# A minibinder against a WbuC family cupin

The target is a cupin fold metalloprotein of the WbuC family, from a Poribacteria bacterium.

Target sequence: MKNIESINLEVYVTREKICNISRAEIDFLKGKVNQTERKRIRLCTHKHLEDKLHEMFIVLSKETYIRPHKHVNRIESLHVIEGKARAVFFDEIGNIVQVVPLGDLNSESQFYCRIDEAIYHTILVDSEYFVFHESVEGPFCKSNTIFSSWSPDESDCMSTQEYICNLSRAVHLLK

Starting binder: MKLSEEEANELAYLFGFEFDENGEISKKQLIRFLSGEYDYEKFNPKHMSPKVARLIKSLLKER

Structure prediction before any mutation:
């Protein structure tokens, strides 16, 4: 892609000061996501970790594990571009407190979600791909993200797959 | 493994790695993820600090 540049296999950045993104960029990222270890890619439109506004286009696949986490001192929002998922919110000990069905503007699901409190959450992908735009406050500071102690480390593939299965079942039973 | 605050922050930014409250991460885990995403022959350091680029290159040699 002429207008984007790879930092690594999971992370791309835009080149231009006036950044325009189309289906062509999204389709390019979807074509790459399953070549990544974690089945996720982001295209950052911000340039540096010190930027005040971080915006990215994120592609997940159905196999992606997002470790439940919360952000302190950081407001974030997302806008669905393509696919279906469930945003799952938890209390401090890992009990499900809310489930938000996510889908694009043409669906019956929510296409927008804003999180302006420190609450544990994850995304369960339901379609082959799930594509969204994310905005978060910067500068980036690793201490502003807290990962849940009650969920598996992403490096333990067996535990993560079991966790995803159990979580999806628990979410289904809440209907 | 313990990294400087600056190194850990940049690595977390670039890769979304989890660091504990003491700024530590398993070296084996870090090498595993870097090996899946970066080979030092495919490695593009343009968007990283020189210190972090050298660290990644060193870790990839240990795998």
């Amino acid at each position: 892609m002429k207008n984007i540049e790879s930092i690594n296999l999971e992370v791309y950045v835009t080149r231009e000061k006036i950044c325009n993104i189309s289906r062509a960029e999204i389709d390019f990222l979807k074509g790459k996501v399953n070549q990544t270890e974690r089945k996720r890619i982001r295209l950052c439109t911000h340039k540096h970790l010190e930027d005040k506004l971080h915006e990215m286009f994120i592609v997940l696949s159905k196999e992606t594990y997002i470790r439940p986490h919360k952000h302190v001192n950081r407001i974030e929002s997302l806008h669905v571009i393509e696919g279906k998922a469930r945003a799952v919110f938890f209390d401090e000990i890992g009990n499900i407190v809310q489930v938000v069905p996510l889908g694009d503007l043409n669906s019956e699901s929510q296409f927008y979600c804003r999180i302006d409190e420190a609450i544990y959450h994850t995304i369960l992908v339901d379609s082959e791909y799930f594509v969204f735009h994310e905005s978060v406050e910067g500068p980036f500071c690793k201490s502003n993200t807290i990962f849940s102690s009650w969920s598996p480390d992403e490096s333990d593939c067996m535990s993560t797959q079991e966790y995803i299965c159990n979580l999806s079942r628990a979410v289904h039973l809440l209907k | 493994m313990k990294l400087s605050e600056e190194e850990a922050n940049e690595l977390a930014y670039l890769f979304g790695f989890e660091f504990d409250e003491n700024g530590e991460i398993s070296k084996k885990q870090l090498i595993r993820f870097l090996s899946g995403e970066y080979d030092y022959e495919k490695f593009n350091p343009k968007h990283m600090s020189p210190k972090v680029a050298r660290l990644i290159k060193s870790l990839l040699k240990e795998r």

All structures and binding effects described here are computed, and none has been measured.

## The binder's loops and the target's charged surface

The first design makes the edits G16->D/G23->N, and predicted affinity rises. Both glycines lie in binder loops and hardly reach the target. D16 forms salt bridges with the target's R40 and R42 and a backbone hydrogen bond to its R38, while N23 hydrogen-bonds to the target's K142. A carboxylate suits this cluster of arginines, and an amide can accept a hydrogen bond from lysine. Either edit could account for the gain, and both enter the working design.

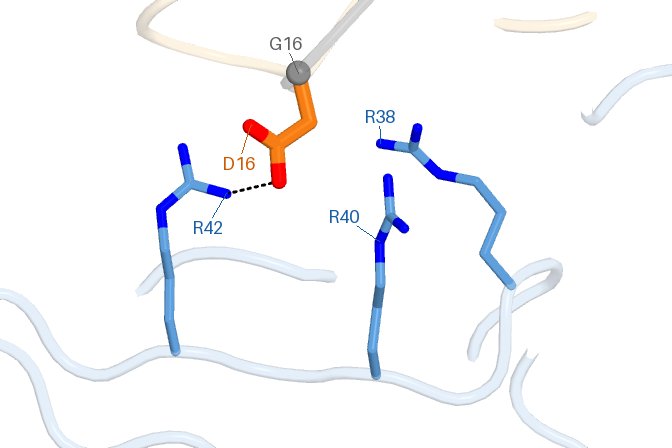
G16->D beside the target's R38, R40 and R42, with the old residue in gray, the new one in orange and target residues in blue. Dashes in these pictures mark polar contacts in a single prediction; only those that persist from model to model count as bonds in the text.

With A8->R/E18->A, predicted affinity falls. In the binder's first helix, R8 rests against the target's K142 as alanine did, but brings a positive charge near that lysine. In the loop, A18 still touches the target's F147 but gives up the glutamate's salt bridge to R67. Relief from the target's nearby acids, D153 and E154, apparently does not compensate. The two edits cannot be judged separately, and neither is kept.

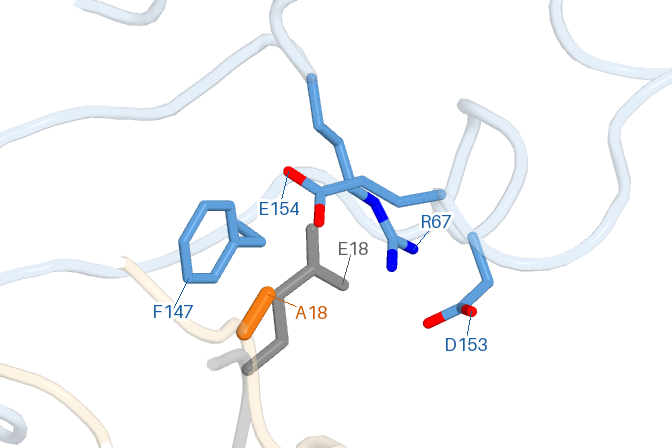
E18->A with the target's R67, F147, D153 and E154.

## The edges of the interface

Y38->W leaves predicted affinity about the same. This binder loop tyrosine lies against the target's N8 and hydrogen-bonds to the backbone of I7. Tryptophan loses that bond but covers both residues, so its broader ring may repay the loss. The working design keeps tyrosine.

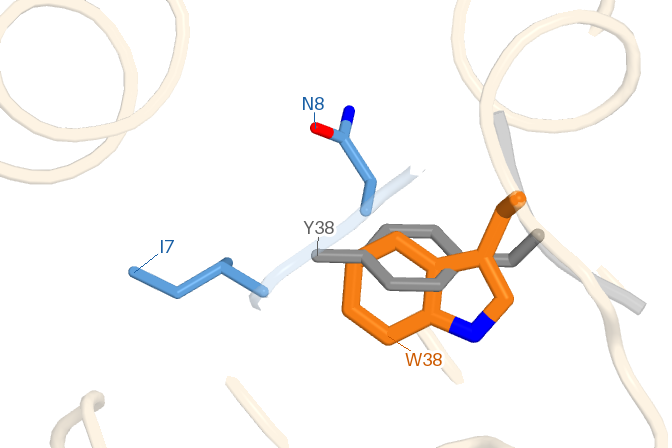
Y38->W next to the target's I7 and N8.

Predicted affinity also holds steady with E5->D, near the start of the binder's first helix. Glutamate forms a salt bridge with the target's K142, whereas the shorter aspartate only grazes it. This ion pair seems to contribute little, as is common where water competes for the charges. The binder retains E5.

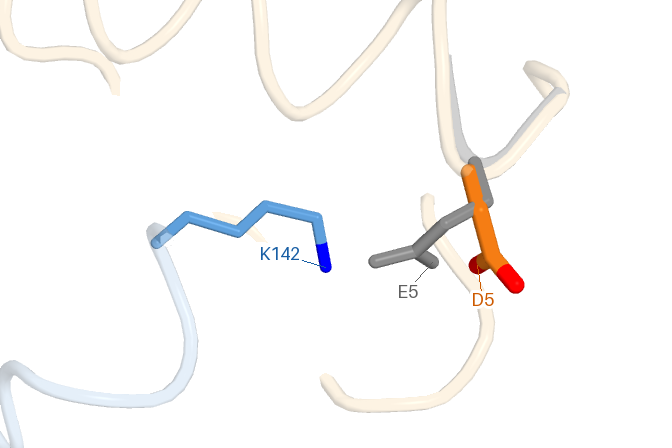
E5->D near the target's K142.

## Helix 1 and the loop around position 47

Y13->Q makes predicted affinity fall sharply. The tyrosine, in the binder's first helix, nestles among the target's H46, L49 and F140 and hydrogen-bonds to H46. Glutamine preserves the backbone hydrogen bond to the target's R42 and still meets L49 and F140, but loses H46 altogether. The neighboring binder residue L14 also loses its backbone bond to the target's N8. A flexible amide is probably a poor substitute for a ring that both fills this site and supplies a hydroxyl, and Y13 stays.

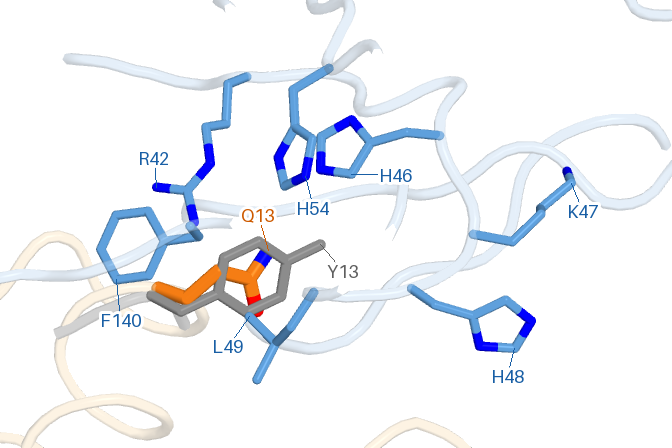
Y13->Q among the target's R42, H46, L49, H54 and F140.

Predicted affinity rises with H47->F. This binder loop histidine hydrogen-bonds to the target's E5 and touches I7 and V13. Phenylalanine cannot make the hydrogen bond, yet lies against all three residues. The likely explanation is that I7 and V13 form a greasy patch, where a nonpolar ring is worth more than the polar bond it replaces. F47 joins the working design.

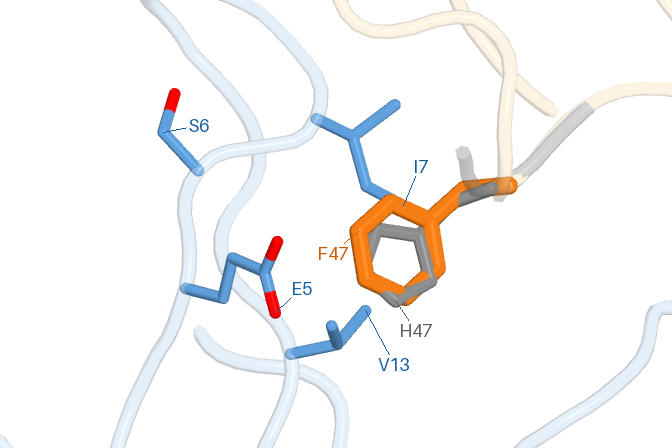
H47->F against the target's E5, I7 and V13.

The next design, L14->R/F19->Y, sees predicted affinity fall. In helix 1, L14 contributes a backbone hydrogen bond to the target's N8. R14 bonds through its backbone to the target's R42 instead and touches I7, while adding positive charge near a basic surface. In the following loop, F19 leans on the target's K142, but Y19 makes no lasting contact. The binder's N9 also loses its bond to the target's F140 backbone, and the binder's E10 leaves the target's L49. Either edit may be responsible, and both are dropped.

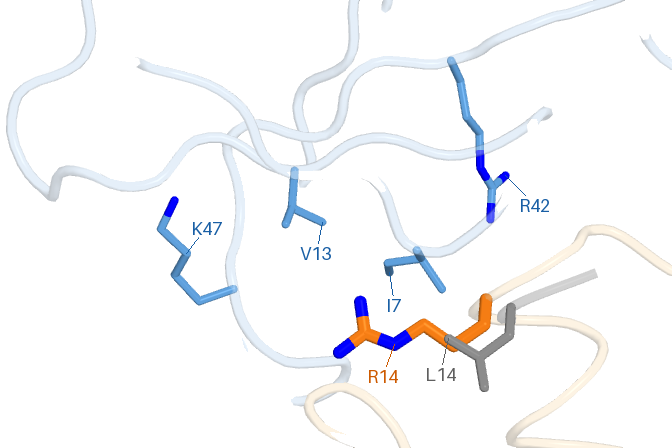
L14->R with the target's I7, V13, R42 and K47.

L14->A on its own brings a steep fall in predicted affinity. The backbone bond to the target's N8 survives, and the losses appear elsewhere. The binder's E10 parts from the target's L49, and the binder's E37 and Y38 lose hydrogen bonds to the target backbone at L9 and I7. Leucine's bulk may hold these parts of the binder in position, a job that a methyl group cannot do. L14 remains.

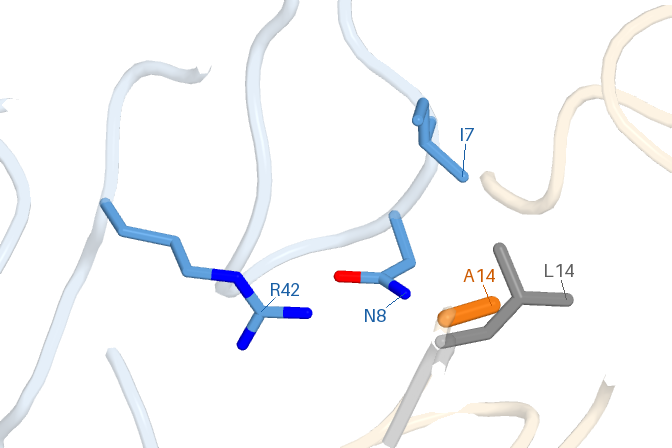
L14->A near the target's I7, N8 and R42.

Under F47->A/E62->M, predicted affinity falls a long way. Alanine gives up the ring's contacts with the target's E5, I7 and V13, and the binder's E37 and Y38 again lose their bonds to the target backbone. Position 62, in the binder's third helix, has no stable target contact as either residue. Uncovering the greasy patch is the more evident cause, although an indirect effect of M62 cannot be excluded. Neither edit is retained.

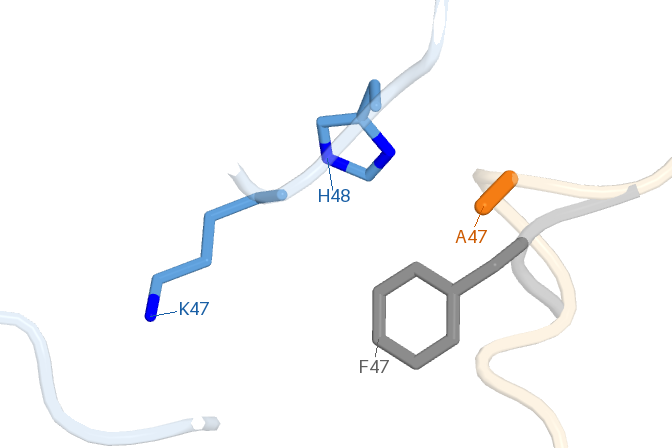
F47->A, with the old binder overlaid on the new pose and the target's K47 and H48 drawn.

L14->G causes a large fall in predicted affinity. As with alanine, the backbone still bonds to the target's N8, while the binder's E10, E37 and Y38 lose the same contacts. Glycine also tends to destabilize helices, but the shared pattern points more to the missing leucine side chain. The working design is unchanged.

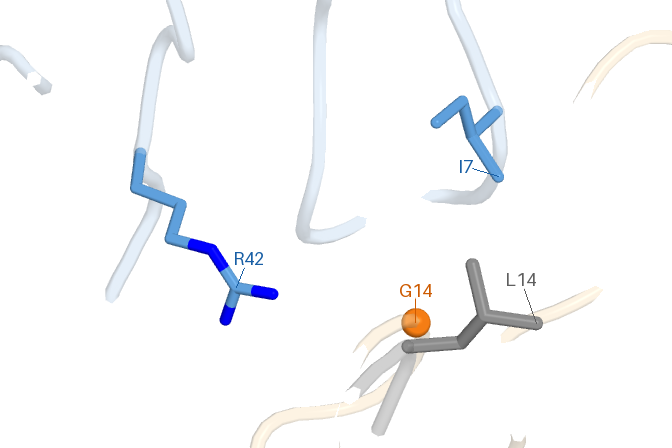
L14->G beside the target's I7 and R42.

## The target's surface around F140, K142 and F147

Predicted affinity falls with N9->D. From the binder's first helix, N9 lies against the target's F140 and hydrogen-bonds to the backbone of both F140 and K142. Aspartate keeps only the K142 bond, and the binder's E10 loses touch with the target's L49. The two side chains are nearly the same shape, but aspartate lacks the amide's hydrogen bond donor, which plausibly explains the release of F140. N9 is kept.

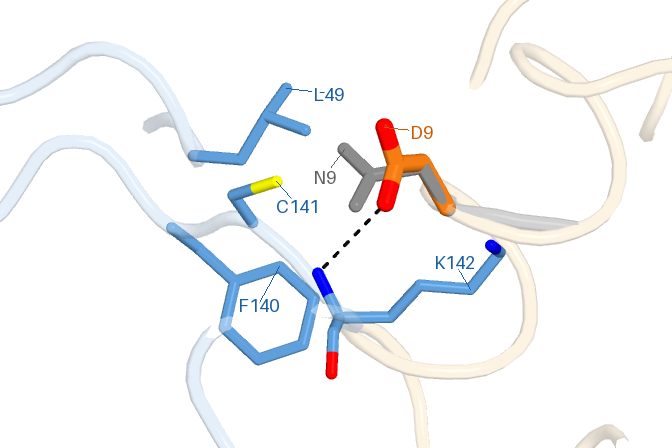
N9->D with the target's L49, F140, C141 and K142.

For A12->N, one turn along the helix, predicted affinity falls steeply. Both residues touch the target's F140 and K142, but asparagine gains no hydrogen bond there. Meanwhile the binder's E10, F19 and E37 lose contacts with the target's L49, K142 and L9, respectively. The space seems to fit a methyl group, so a larger polar side chain may nudge the helix out of place. Alanine stays.

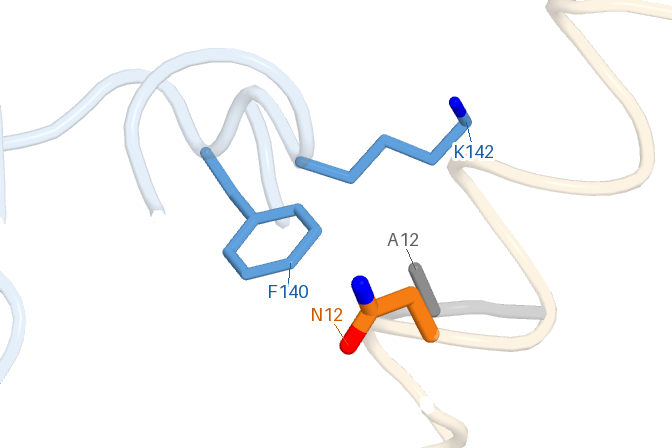
A12->N against the target's F140 and K142.

Combining E18->P/F47->A makes predicted affinity fall. P18 still meets the target's F147 but cannot pair with R67. A47 touches only I7 of the ring's three target partners, and the binder's K46 loses its salt bridge to the target's E5. Both edits remove interactions, so neither takes the blame alone, and both are discarded. The contacts do not explain why this fall is smaller than with F47->A/E62->M.

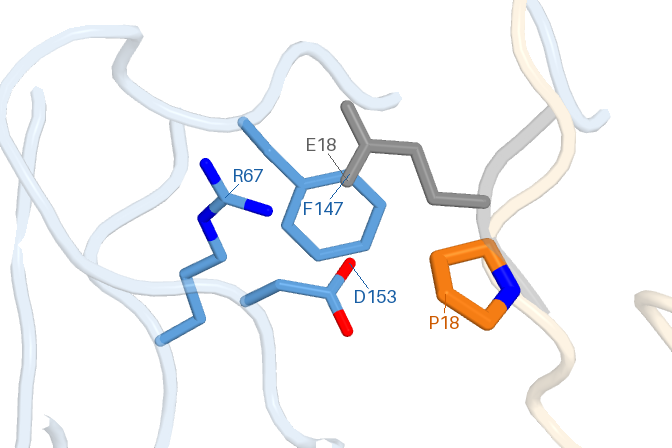
E18->P with the target's R67, F147 and D153.

With N9->R/F33->R, predicted affinity falls. R9 keeps its hold on the target's F140, reaches L49 and forms a salt bridge with E50, but loses the bond to the K142 backbone. In the binder's second helix, F33 lies against the target's R38, whereas R33 leaves it and only brushes E154. Repulsion between arginines may contribute, and the binder's F15 also loses its backbone bond to the target's R38. New ion pairs, including one between the binder's D16 and the target's R38, do not rescue this design, and it is set aside.

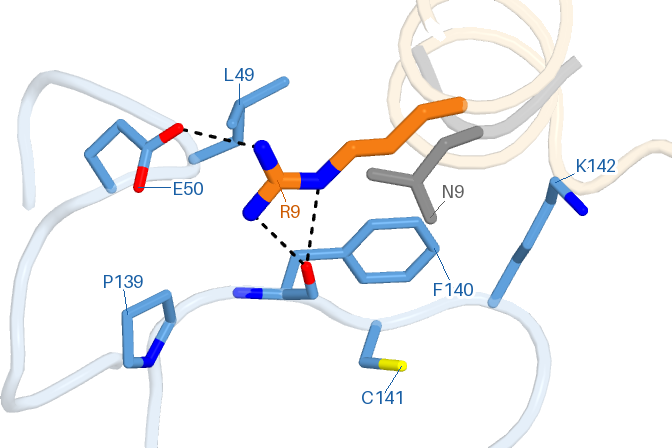
N9->R near the target's L49, E50, F140 and K142.

E18->L produces a large fall in predicted affinity. Leucine maintains the binder loop's contact with the target's F147 and avoids the like charge of D153, but the salt bridge to R67 disappears, as does the contact between the binder's E10 and the target's L49. Alanine, proline and leucine all touch F147, and all lack that bridge, which suggests that the charge pairing is what matters here. E18 is retained.

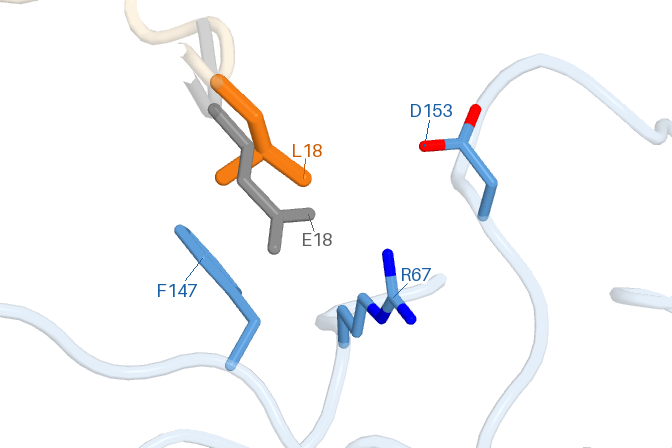
E18->L beside the target's R67, F147 and D153.

Even with the conservative N9->Q, predicted affinity falls. Glutamine reproduces both hydrogen bonds to the target backbone, still touches F140 and adds C141. However, the binder's E10 and F19 lose their contacts with the target's L49 and K142. The extra methylene may allow the same bonds only by shifting the helix, so the working design keeps asparagine.

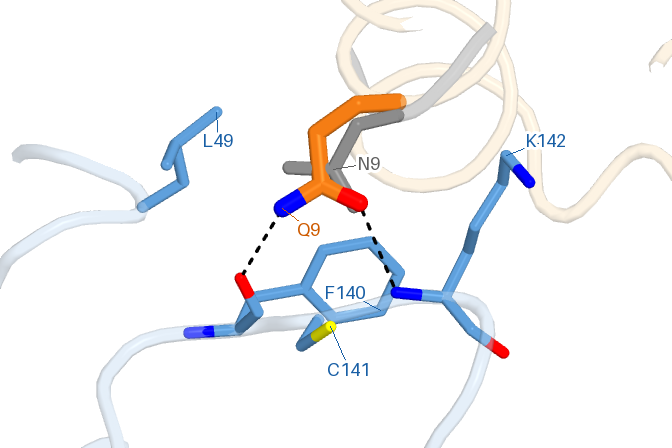
N9->Q among the target's L49, F140, C141 and K142.

## Helix 2 and the target's N8 to E10

With the binder edit E37->M, predicted affinity rises. This glutamate in the second helix hydrogen-bonds to the backbone of the target's L9 but sits close to the target's E10, another acid. Methionine lies along the target's N8 and E10 and bonds to L9 backbone to backbone. Replacing repulsion with a neutral, flexible contact probably drives the gain. Elsewhere, the binder's Y13, D16 and N44 gain contacts, while its L14, F19 and Y38 lose some. M37 is carried forward.

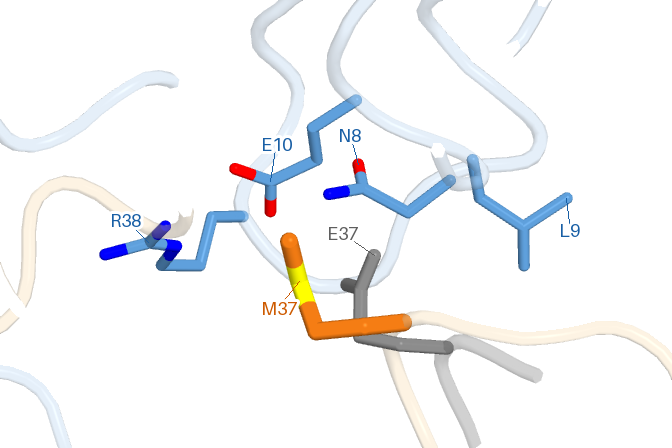
E37->M with the target's N8, L9, E10 and R38.

## The assembled interface

The best design carries G16->D/G23->N/H47->F/E37->M. Its predicted affinity is far above that of the starting binder, and its interface is modelled with confidence.

Final binder: MKLSEEEANELAYLFDFEFDENNEISKKQLIRFLSGMYDYEKFNPKFMSPKVARLIKSLLKER

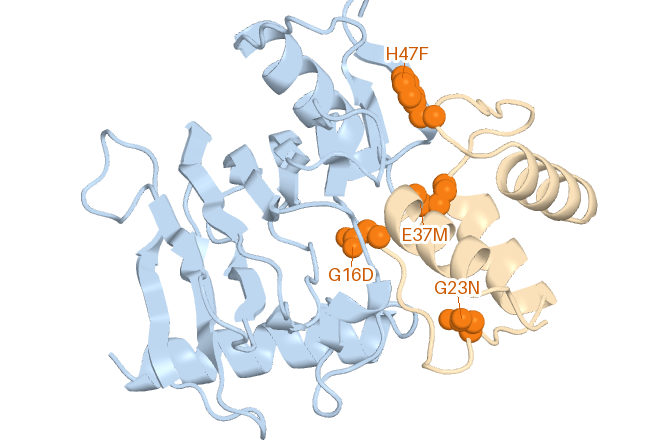
The final complex, with the target in pale blue, the binder in pale orange and the side chains that differ from the start as orange spheres.

The predictions favor a closely fitted first helix on the binder: a short amide at 9 for the target's F140 and K142 backbone, alanine at 12, tyrosine at 13 among the target's H46, L49 and F140, and leucine at 14, apparently as support. Beyond the helix, they favor an acid at 18 for the target's R67, a nonpolar ring at 47 over its I7 and V13, and a neutral methionine at 37 beside its E10. Aspartate at 16, facing the target's arginines, and asparagine at 23, facing its K142, are favored as a pair. Binder positions 5 and 38 tolerate the similar residues tried.

The predictions argue against trimming the binder's side chains at 13, 14 or 47, enlarging those at 9 or 12, putting an acid at 9 or 37, or removing the one at 18. Designs that add arginine to the binder also fare worse, though each includes a second edit.